# Side-chain replacements in a minibinder against a clostridial SPOR domain-containing protein

A surface that mixes exposed hydrophobic groups with charged ones asks a binder to cover the former without stranding the latter away from water or a polar partner. The site studied here, on a SPOR domain-containing protein from Clostridia, posed this problem to a 78-residue helical minibinder. All structures and binding changes were predicted computationally, and none was measured.

Target sequence: MADNPSWKVIHMARSEKLAQSIMSALESEGFLVRLKQVYRTVSSEENYYEIMVPSAEATEAQQLLIEKNLLL

Starting binder: MSAKKLLKAFSEITKLIREVFRAKRRGGKVDDEDYIEMFIIWRNIKRNALDNPDDDDYDLKEIEETFNRIIKRLRKLN

Modelled complex:
């Protein structure tokens, strides 16, 4: 049986500023948030940030981002 | 299993934190027992992370930072 991940990626942001804005919005509602920078290439233009919340809260976190229009 | 216990602990603390945020927004108060319960669950999270130091799910520094930011937000709402 595969282990269930404790954290679920709910969005991938292209910039640190956007990732920090999303993290701040989620933490203001009481979500624990992790950011993971992913290095896709040696060029920083293709690197991005995975925004993660606990798996049990992922649906509500995604709904918050939609309601706040933060998934641009 | 320890991964299952950690997933349950994250669910418990996330649920408690969000319930406390909702109560505070409606004019409720966060009492000492709420904080004690959050710290007890947090201790379980830390223990499970120490038992699984190489698991990416257990980046204790990052998890503690987001938990501490949330606690600071709660205290400012009082």
């Amino acid at each position: 049986m595969a282990d269930n991940p404790s954290w679920k990626v709910i969005h991938m942001a292209r910039s640190e500023k956007l990732a920090q804005s999303i993290m701040s919005a989620l933490e203001s509602e009481g979500f624990l948030v992790r950011l993971k920078q992913v290095y896709r290439t040696v060029s920083s233009e293709e690197n991005y940030y995975e925004i993660m919340v606990p798996s049990a809260e992922a649906t509500e976190a995604q709904q918050l981002l939609i309601e706040k229009n933060l998934l641009l | 299993m320890s991964a299952k216990k950690l997933l349950k602990a994250f669910s418990e603390i996330t649920k408690l934190i969000r319930e406390v945020f909702r109560a505070k927004r409606r004019g409720g108060k966060v009492d000492d027992e709420d904080y004690i319960e959050m710290f007890i669950i947090w201790r379980n999270i830390k223990r499970n992370a120490l038992d699984n130091p190489d698991d990416d799910d257990y980046d204790l520094k990052e998890i503690e930072e987001t938990f501490n930011r949330i606690i600071k937000r709660l205290r400012k709402l009082n």

In the starting model, binder helices 1 and 3 lay against the target's nonpolar Trp7, Leu32 and Pro54 and its loop around Gly30. The target's Glu27, Glu29, Glu57, Glu60 and Arg34 supplied the surrounding charges. Each trial introduced one or two replacements into the incumbent, the best design up to that point, and was compared with it.

## Trial 1: T66H

T66H ranked lower and was discarded. Binder Thr66, in helix 3, had packed against target Leu32 and Val33 while hydrogen-bonding to Glu27 and the Val33 backbone. The histidine variant had no reliable pose, so its contacts were unknown. An imidazole ring was probably too bulky to stand in for a hydroxyl this close to the target backbone.

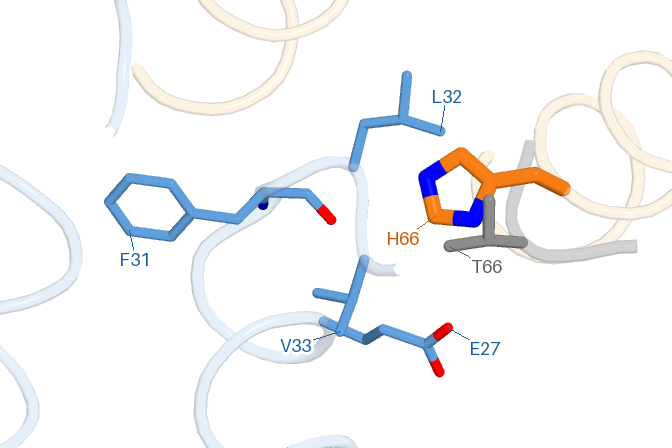
T66H near target Glu27, Leu32 and Val33, with the old side chain gray, the new one orange and target residues blue. In every panel, a dashed line is a polar contact in that particular model; only those that persist from model to model count as bonds in the text.

## Trial 2: F21I

F21I was favored by the calculation and became the incumbent. In binder helix 1, Phe21 had rested on target Glu29 and Gly30, whereas isoleucine touched only Glu29. Further along the helix, binder Ser11 gained a hydrogen bond to target Glu57 and Leu7 reached target Trp7, although Phe10 and Thr14 gave up some packing. Removing the ring may have let the helix settle differently.

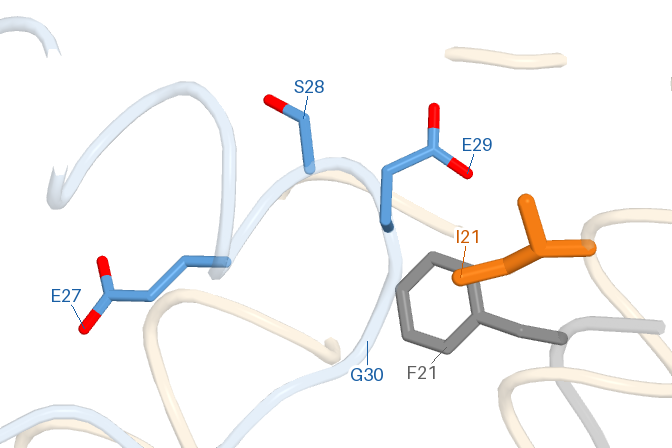
F21I beside target Glu29 and Gly30.

## Trial 3: S11K

S11K was expected to reduce affinity sharply and was dropped. Binder Ser11 had hydrogen-bonded to and packed against target Glu57, and with lysine the complex could not be modelled with confidence. Although its charge complemented the glutamate, lysine was plausibly too long for a gap that serine already spanned.

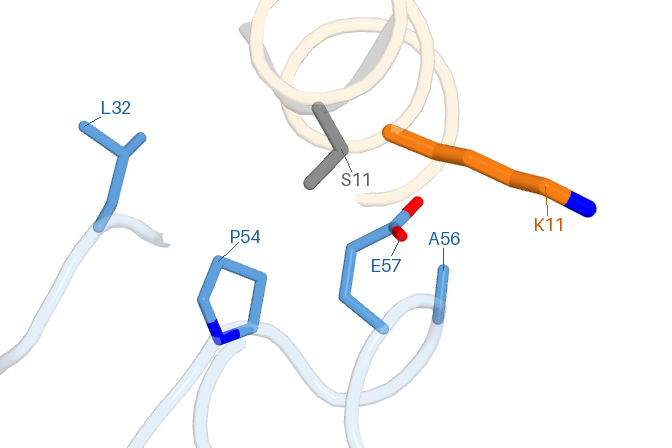
S11K near target Pro54, Ala56 and Glu57.

## Trial 4: T66S and R73K

Together, T66S and R73K outperformed the incumbent in silico, and both were carried forward. In binder helix 3, Ser66 kept the hydrogen bonds to target Glu27 and the Val33 backbone but no longer packed against Leu32, suggesting that the hydroxyl mattered more than the methyl group. Lys73 retained arginine's hydrogen bond to target Ser24, but lost that to Ser28 and the salt bridge to Glu27. Helix 1 also repacked, with binder Phe10 reaching target Pro54 and Thr14 returning to Glu57. Neither replacement could be credited alone.

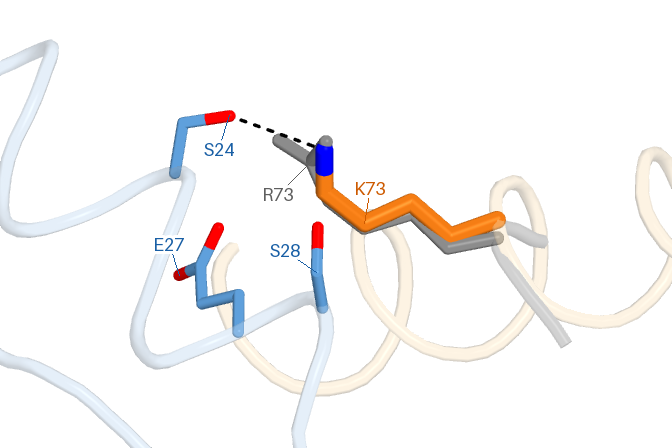
R73K beside target Ser24, Glu27 and Ser28.

## Trial 5: I63A

The calculation favored I63A, which was retained. Binder Ile63, in helix 3, had contacted target Trp7, Leu32 and Arg34, while alanine touched only Trp7. Binder Trp42 in helix 2 now reached Leu32, and binder Ala3 and Asp57 met the target's N-terminal loop, though Glu62 lost a hydrogen bond to the target Leu35 backbone. The smaller side chain may have allowed a closer approach to the hydrophobic patch.

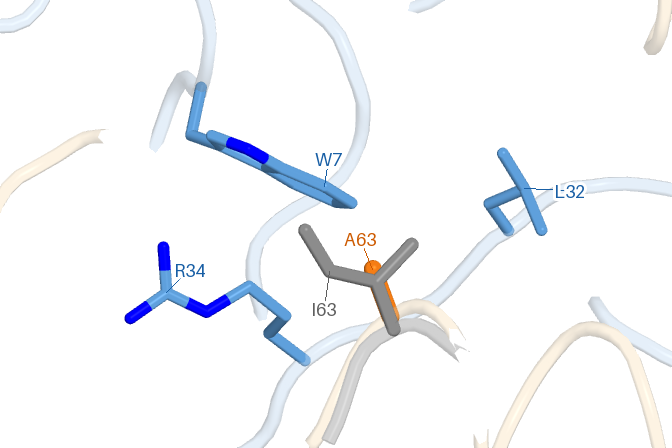
I63A facing target Trp7, Leu32 and Arg34.

## Trial 6: L6N

L6N ranked higher and joined the incumbent. Binder Leu6, early in helix 1, had packed against target Ser6, which asparagine only grazed. Binder Asp57 gained packing and a backbone hydrogen bond at that serine, and Phe67 contacted target Leu32. Withdrawing a hydrophobic group from this polar loop may have made room for a better-suited partner.

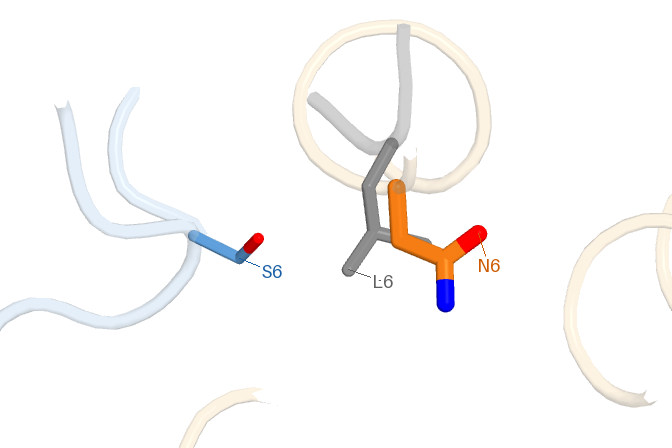
L6N next to target Ser6.

## Trial 7: T14E

T14E was strongly disfavored by the calculation and was not kept. Binder Thr14, in helix 1, had packed against target Glu57, and the variant yielded no dependable pose. A longer, negatively charged side chain beside that carboxylate would probably have been repelled.

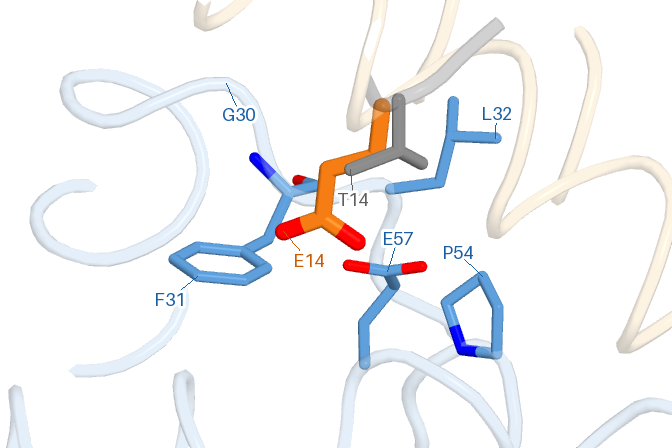
T14E, with the variant laid onto the earlier design's pose, near target Phe31, Leu32 and Glu57.

## Trial 8: F10W and D59N

The combination of F10W and D59N underperformed in silico, leaving the incumbent unchanged. Binder Trp10 preserved phenylalanine's packing against target Trp7, Leu32 and Pro54 but lost Ser6, and binder Trp42 came away from Leu32. In the loop before helix 3, Asn59 only brushed target Arg34, as aspartate had. Either crowding by the indole or the loss of a negative charge near the arginine could have been responsible.

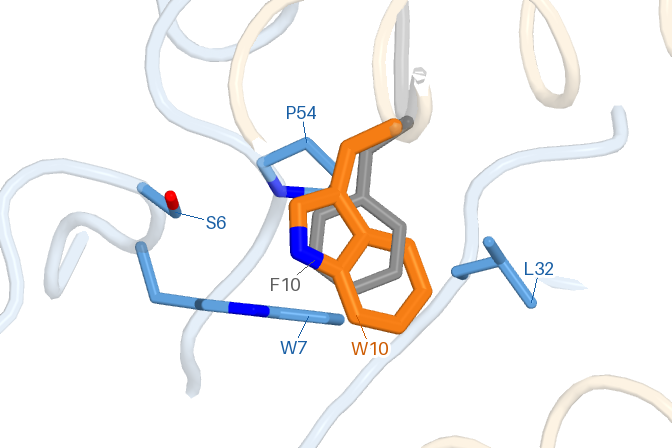
F10W against target Ser6, Trp7, Leu32 and Pro54.

## Trial 9: I21L and A63R

I21L with A63R ranked far lower, and both were rejected. Binder Leu21 contacted target Glu29 just as isoleucine had. Arg63 extended beyond target Trp7 to Leu32 and Pro54, while binder Phe10 lost Pro54 and Trp42 lost Leu32. A charged group displacing aromatic rings from a nonpolar patch was the likelier cause, consistent with the earlier preference for alanine, although the replacements were not tested separately.

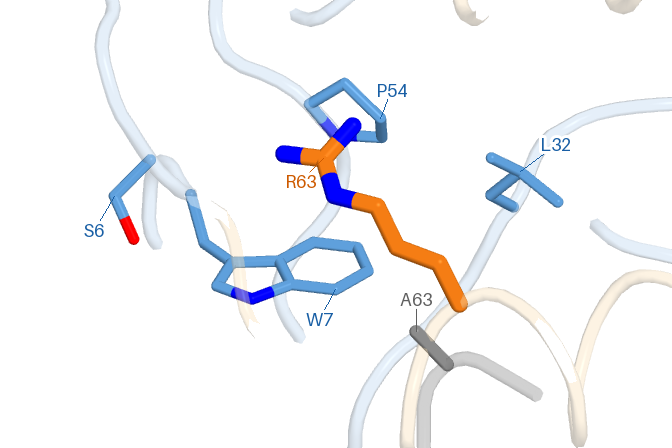
A63R near target Trp7, Leu32 and Pro54.

## Trial 10: M1S

M1S left the ranking essentially unchanged and was not adopted. Neither methionine nor serine at the binder's N-terminus made a persistent contact with the target.

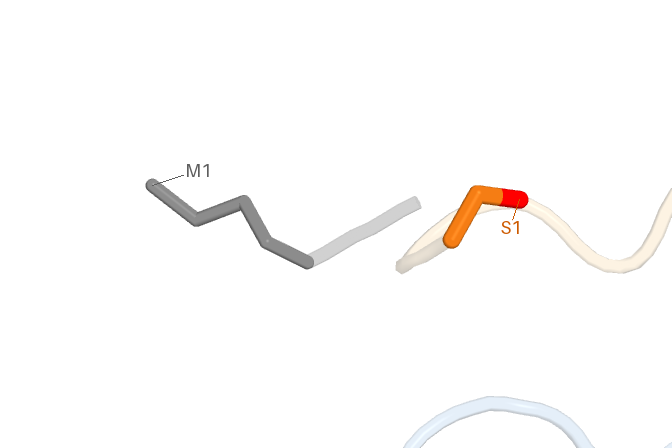
M1S, with the old binder laid onto the new pose and no target residue close enough to be drawn.

## Trial 11: T14E and M38L

Pairing T14E with M38L was expected to reduce affinity greatly, and the incumbent stood. Again no trustworthy pose emerged. Binder Met38, in helix 2, had had no stable target contact, whereas Thr14 had lain against target Glu57. Because T14E alone had a similar effect, it was sufficient to explain the result, and leucine offered no evident rescue.

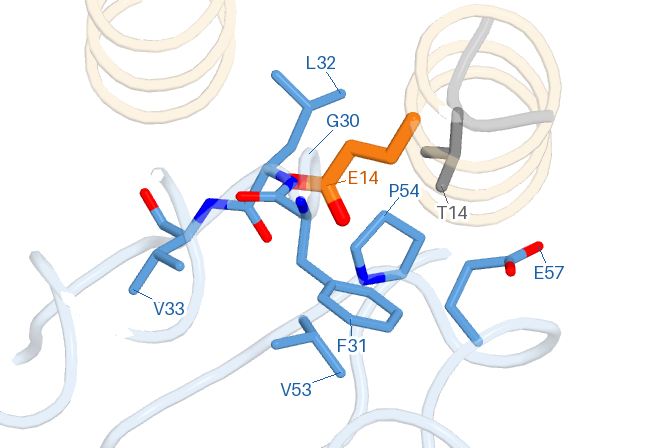
T14E, with the double variant laid onto the earlier design's pose, near target Leu32, Pro54 and Glu57.

## Trial 12: L7M and S11T

L7M and S11T were jointly disfavored by the calculation and set aside. Binder Leu7 had packed against target Asn4 and hydrogen-bonded through its backbone to Ser6, whereas methionine packed against Pro5 and Ser6 without that bond. Binder Asp57 also lost its packing and backbone hydrogen bond at Ser6. Thr11 preserved the hydrogen bond to target Glu57. These changes pointed toward disturbance of the target's N-terminal loop, but a cost from threonine's extra methyl group was not excluded.

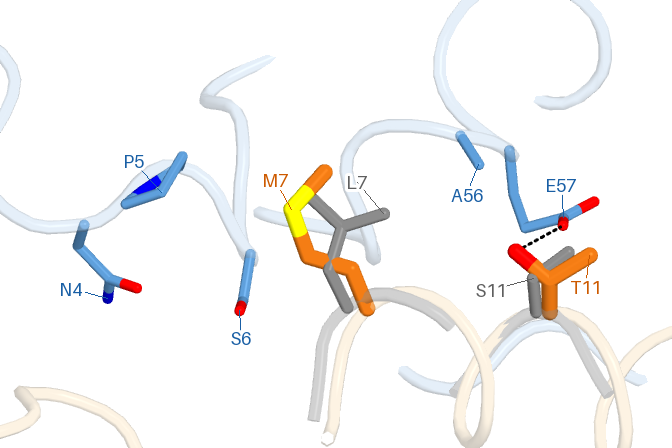
L7M and S11T near target Asn4, Pro5, Ser6 and Glu57.

## Trial 13: R18N

R18N underperformed by a wide margin in silico and was discarded. From binder helix 1, Arg18 had stretched across target Gly30 and Phe31 and hydrogen-bonded to the Glu29 backbone. The variant could not be placed reliably. Asparagine presumably lacked both the reach for these contacts and the positive charge suited to nearby Glu57 and Glu60.

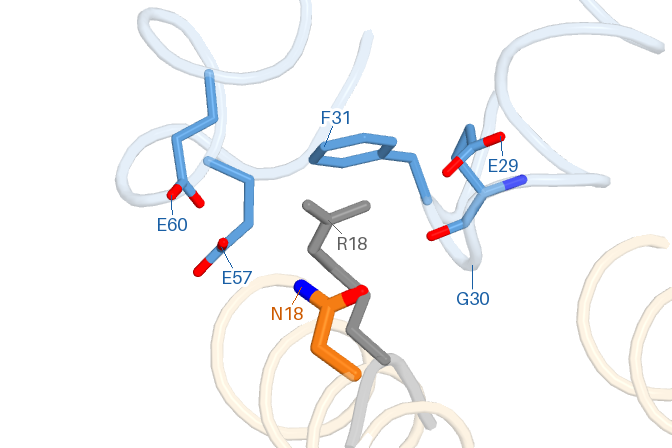
R18N, with the variant laid onto the earlier design's pose, near target Glu29, Gly30, Phe31 and Glu57.

## Trial 14: D59E

D59E ranked below the incumbent and was dropped. Binder Glu59 packed against target Arg34, which aspartate had scarcely reached, but formed no salt bridge. Meanwhile, binder Asp57 lost contacts with target Ser6, and Phe67 left Leu32. The added length may have improved a local contact at the expense of the surrounding fit.

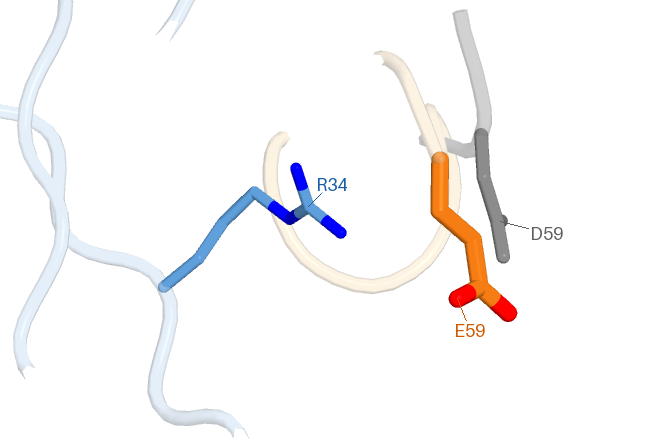
D59E beside target Arg34.

## Trial 15: S11F

The calculation strongly disfavored S11F, so serine remained. Binder Phe11 traded the hydrogen bond to target Glu57 for packing against Pro54 and Ala56. Binder Arg18 gained salt bridges to Glu57 and Glu60, but Phe10 and Trp42 both lost target Leu32. As with lysine, a large side chain here appeared incompatible with close seating of helix 1.

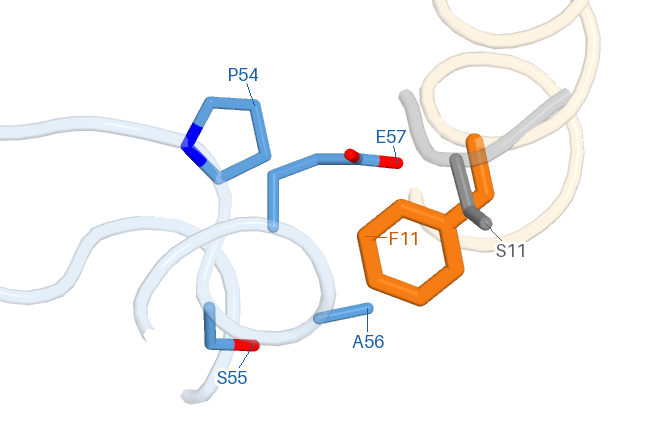
S11F near target Pro54, Ala56 and Glu57.

## Trial 16: E62K

E62K was expected to reduce affinity substantially and was rejected. Binder Glu62, in helix 3, had formed a salt bridge with target Arg34. Lysine paired instead with target Glu27 in a shifted pose, where binder Phe10 lost Trp7, Leu32 and Pro54. Reversing the charge probably removed an anchor that had kept the binder aligned over the hydrophobic patch.

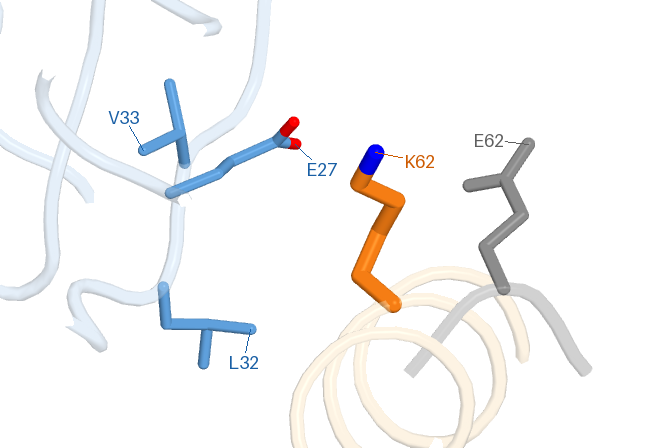
E62K, with the old binder laid onto the new pose, near target Glu27, Leu32 and Val33.

## Trial 17: N48L

N48L ranked lower and was not retained. Neither side chain at this position in binder helix 2 made lasting contact with the target, and binder Arg18 even gained a salt bridge to target Glu60. The contacts did not explain the decline.

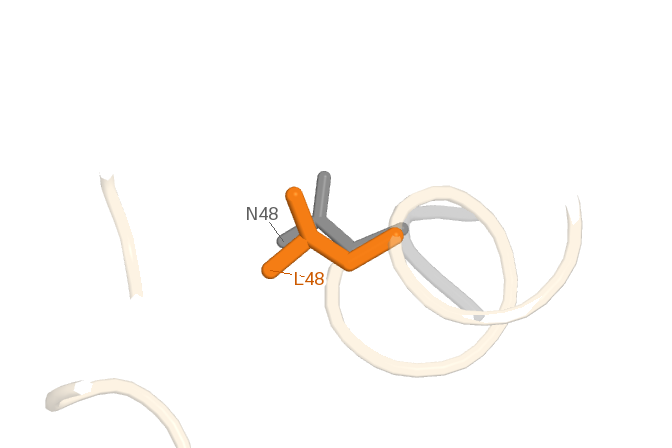
N48L, with no target residue close enough to be drawn.

## The resulting design

The best design, obtained in trial 6, carried L6N, F21I, I63A, T66S and R73K. It ranked far higher than the starting binder, and its interface was predicted with confidence.

Final binder: MSAKKNLKAFSEITKLIREVIRAKRRGGKVDDEDYIEMFIIWRNIKRNALDNPDDDDYDLKEAEESFNRIIKKLRKLN

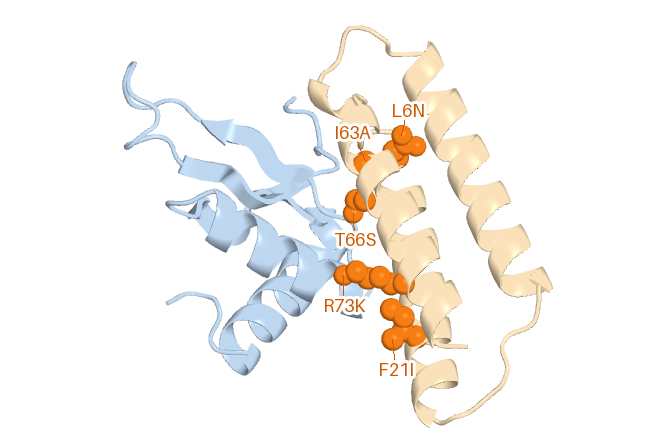
The final complex, with the target pale blue, the binder pale orange and side chains that differ from the start shown as orange spheres.

## What the predictions favored at this site

The predictions favored hydrophobic coverage of target Trp7, Leu32 and Pro54, shared among binder Phe10, Trp42, Ala63, Phe67 and Ile70. Close fit appeared to matter more than bulk, with alanine preferred at binder position 63, isoleucine at 21 and asparagine at 6.

Around this patch, the models favored small hydroxyl-bearing residues at binder positions 11 and 66, bonded to target Glu57 and to Glu27 and the Val33 backbone, respectively. Position 14 suited a neutral threonine beside Glu57, position 18 a long arginine across the Gly30 loop, and position 62 an acid opposite Arg34. Binder Arg25 and Arg69 paired with target Glu29 and Glu27, and Asp57 held target Ser6, although these residues were never varied.

The calculations argued against large side chains at binder positions 11, 63 and 66, an acid at 14, a short side chain at 18 and a positive charge at 62. New salt bridges did not compensate in variants that lost aromatic packing on target Leu32.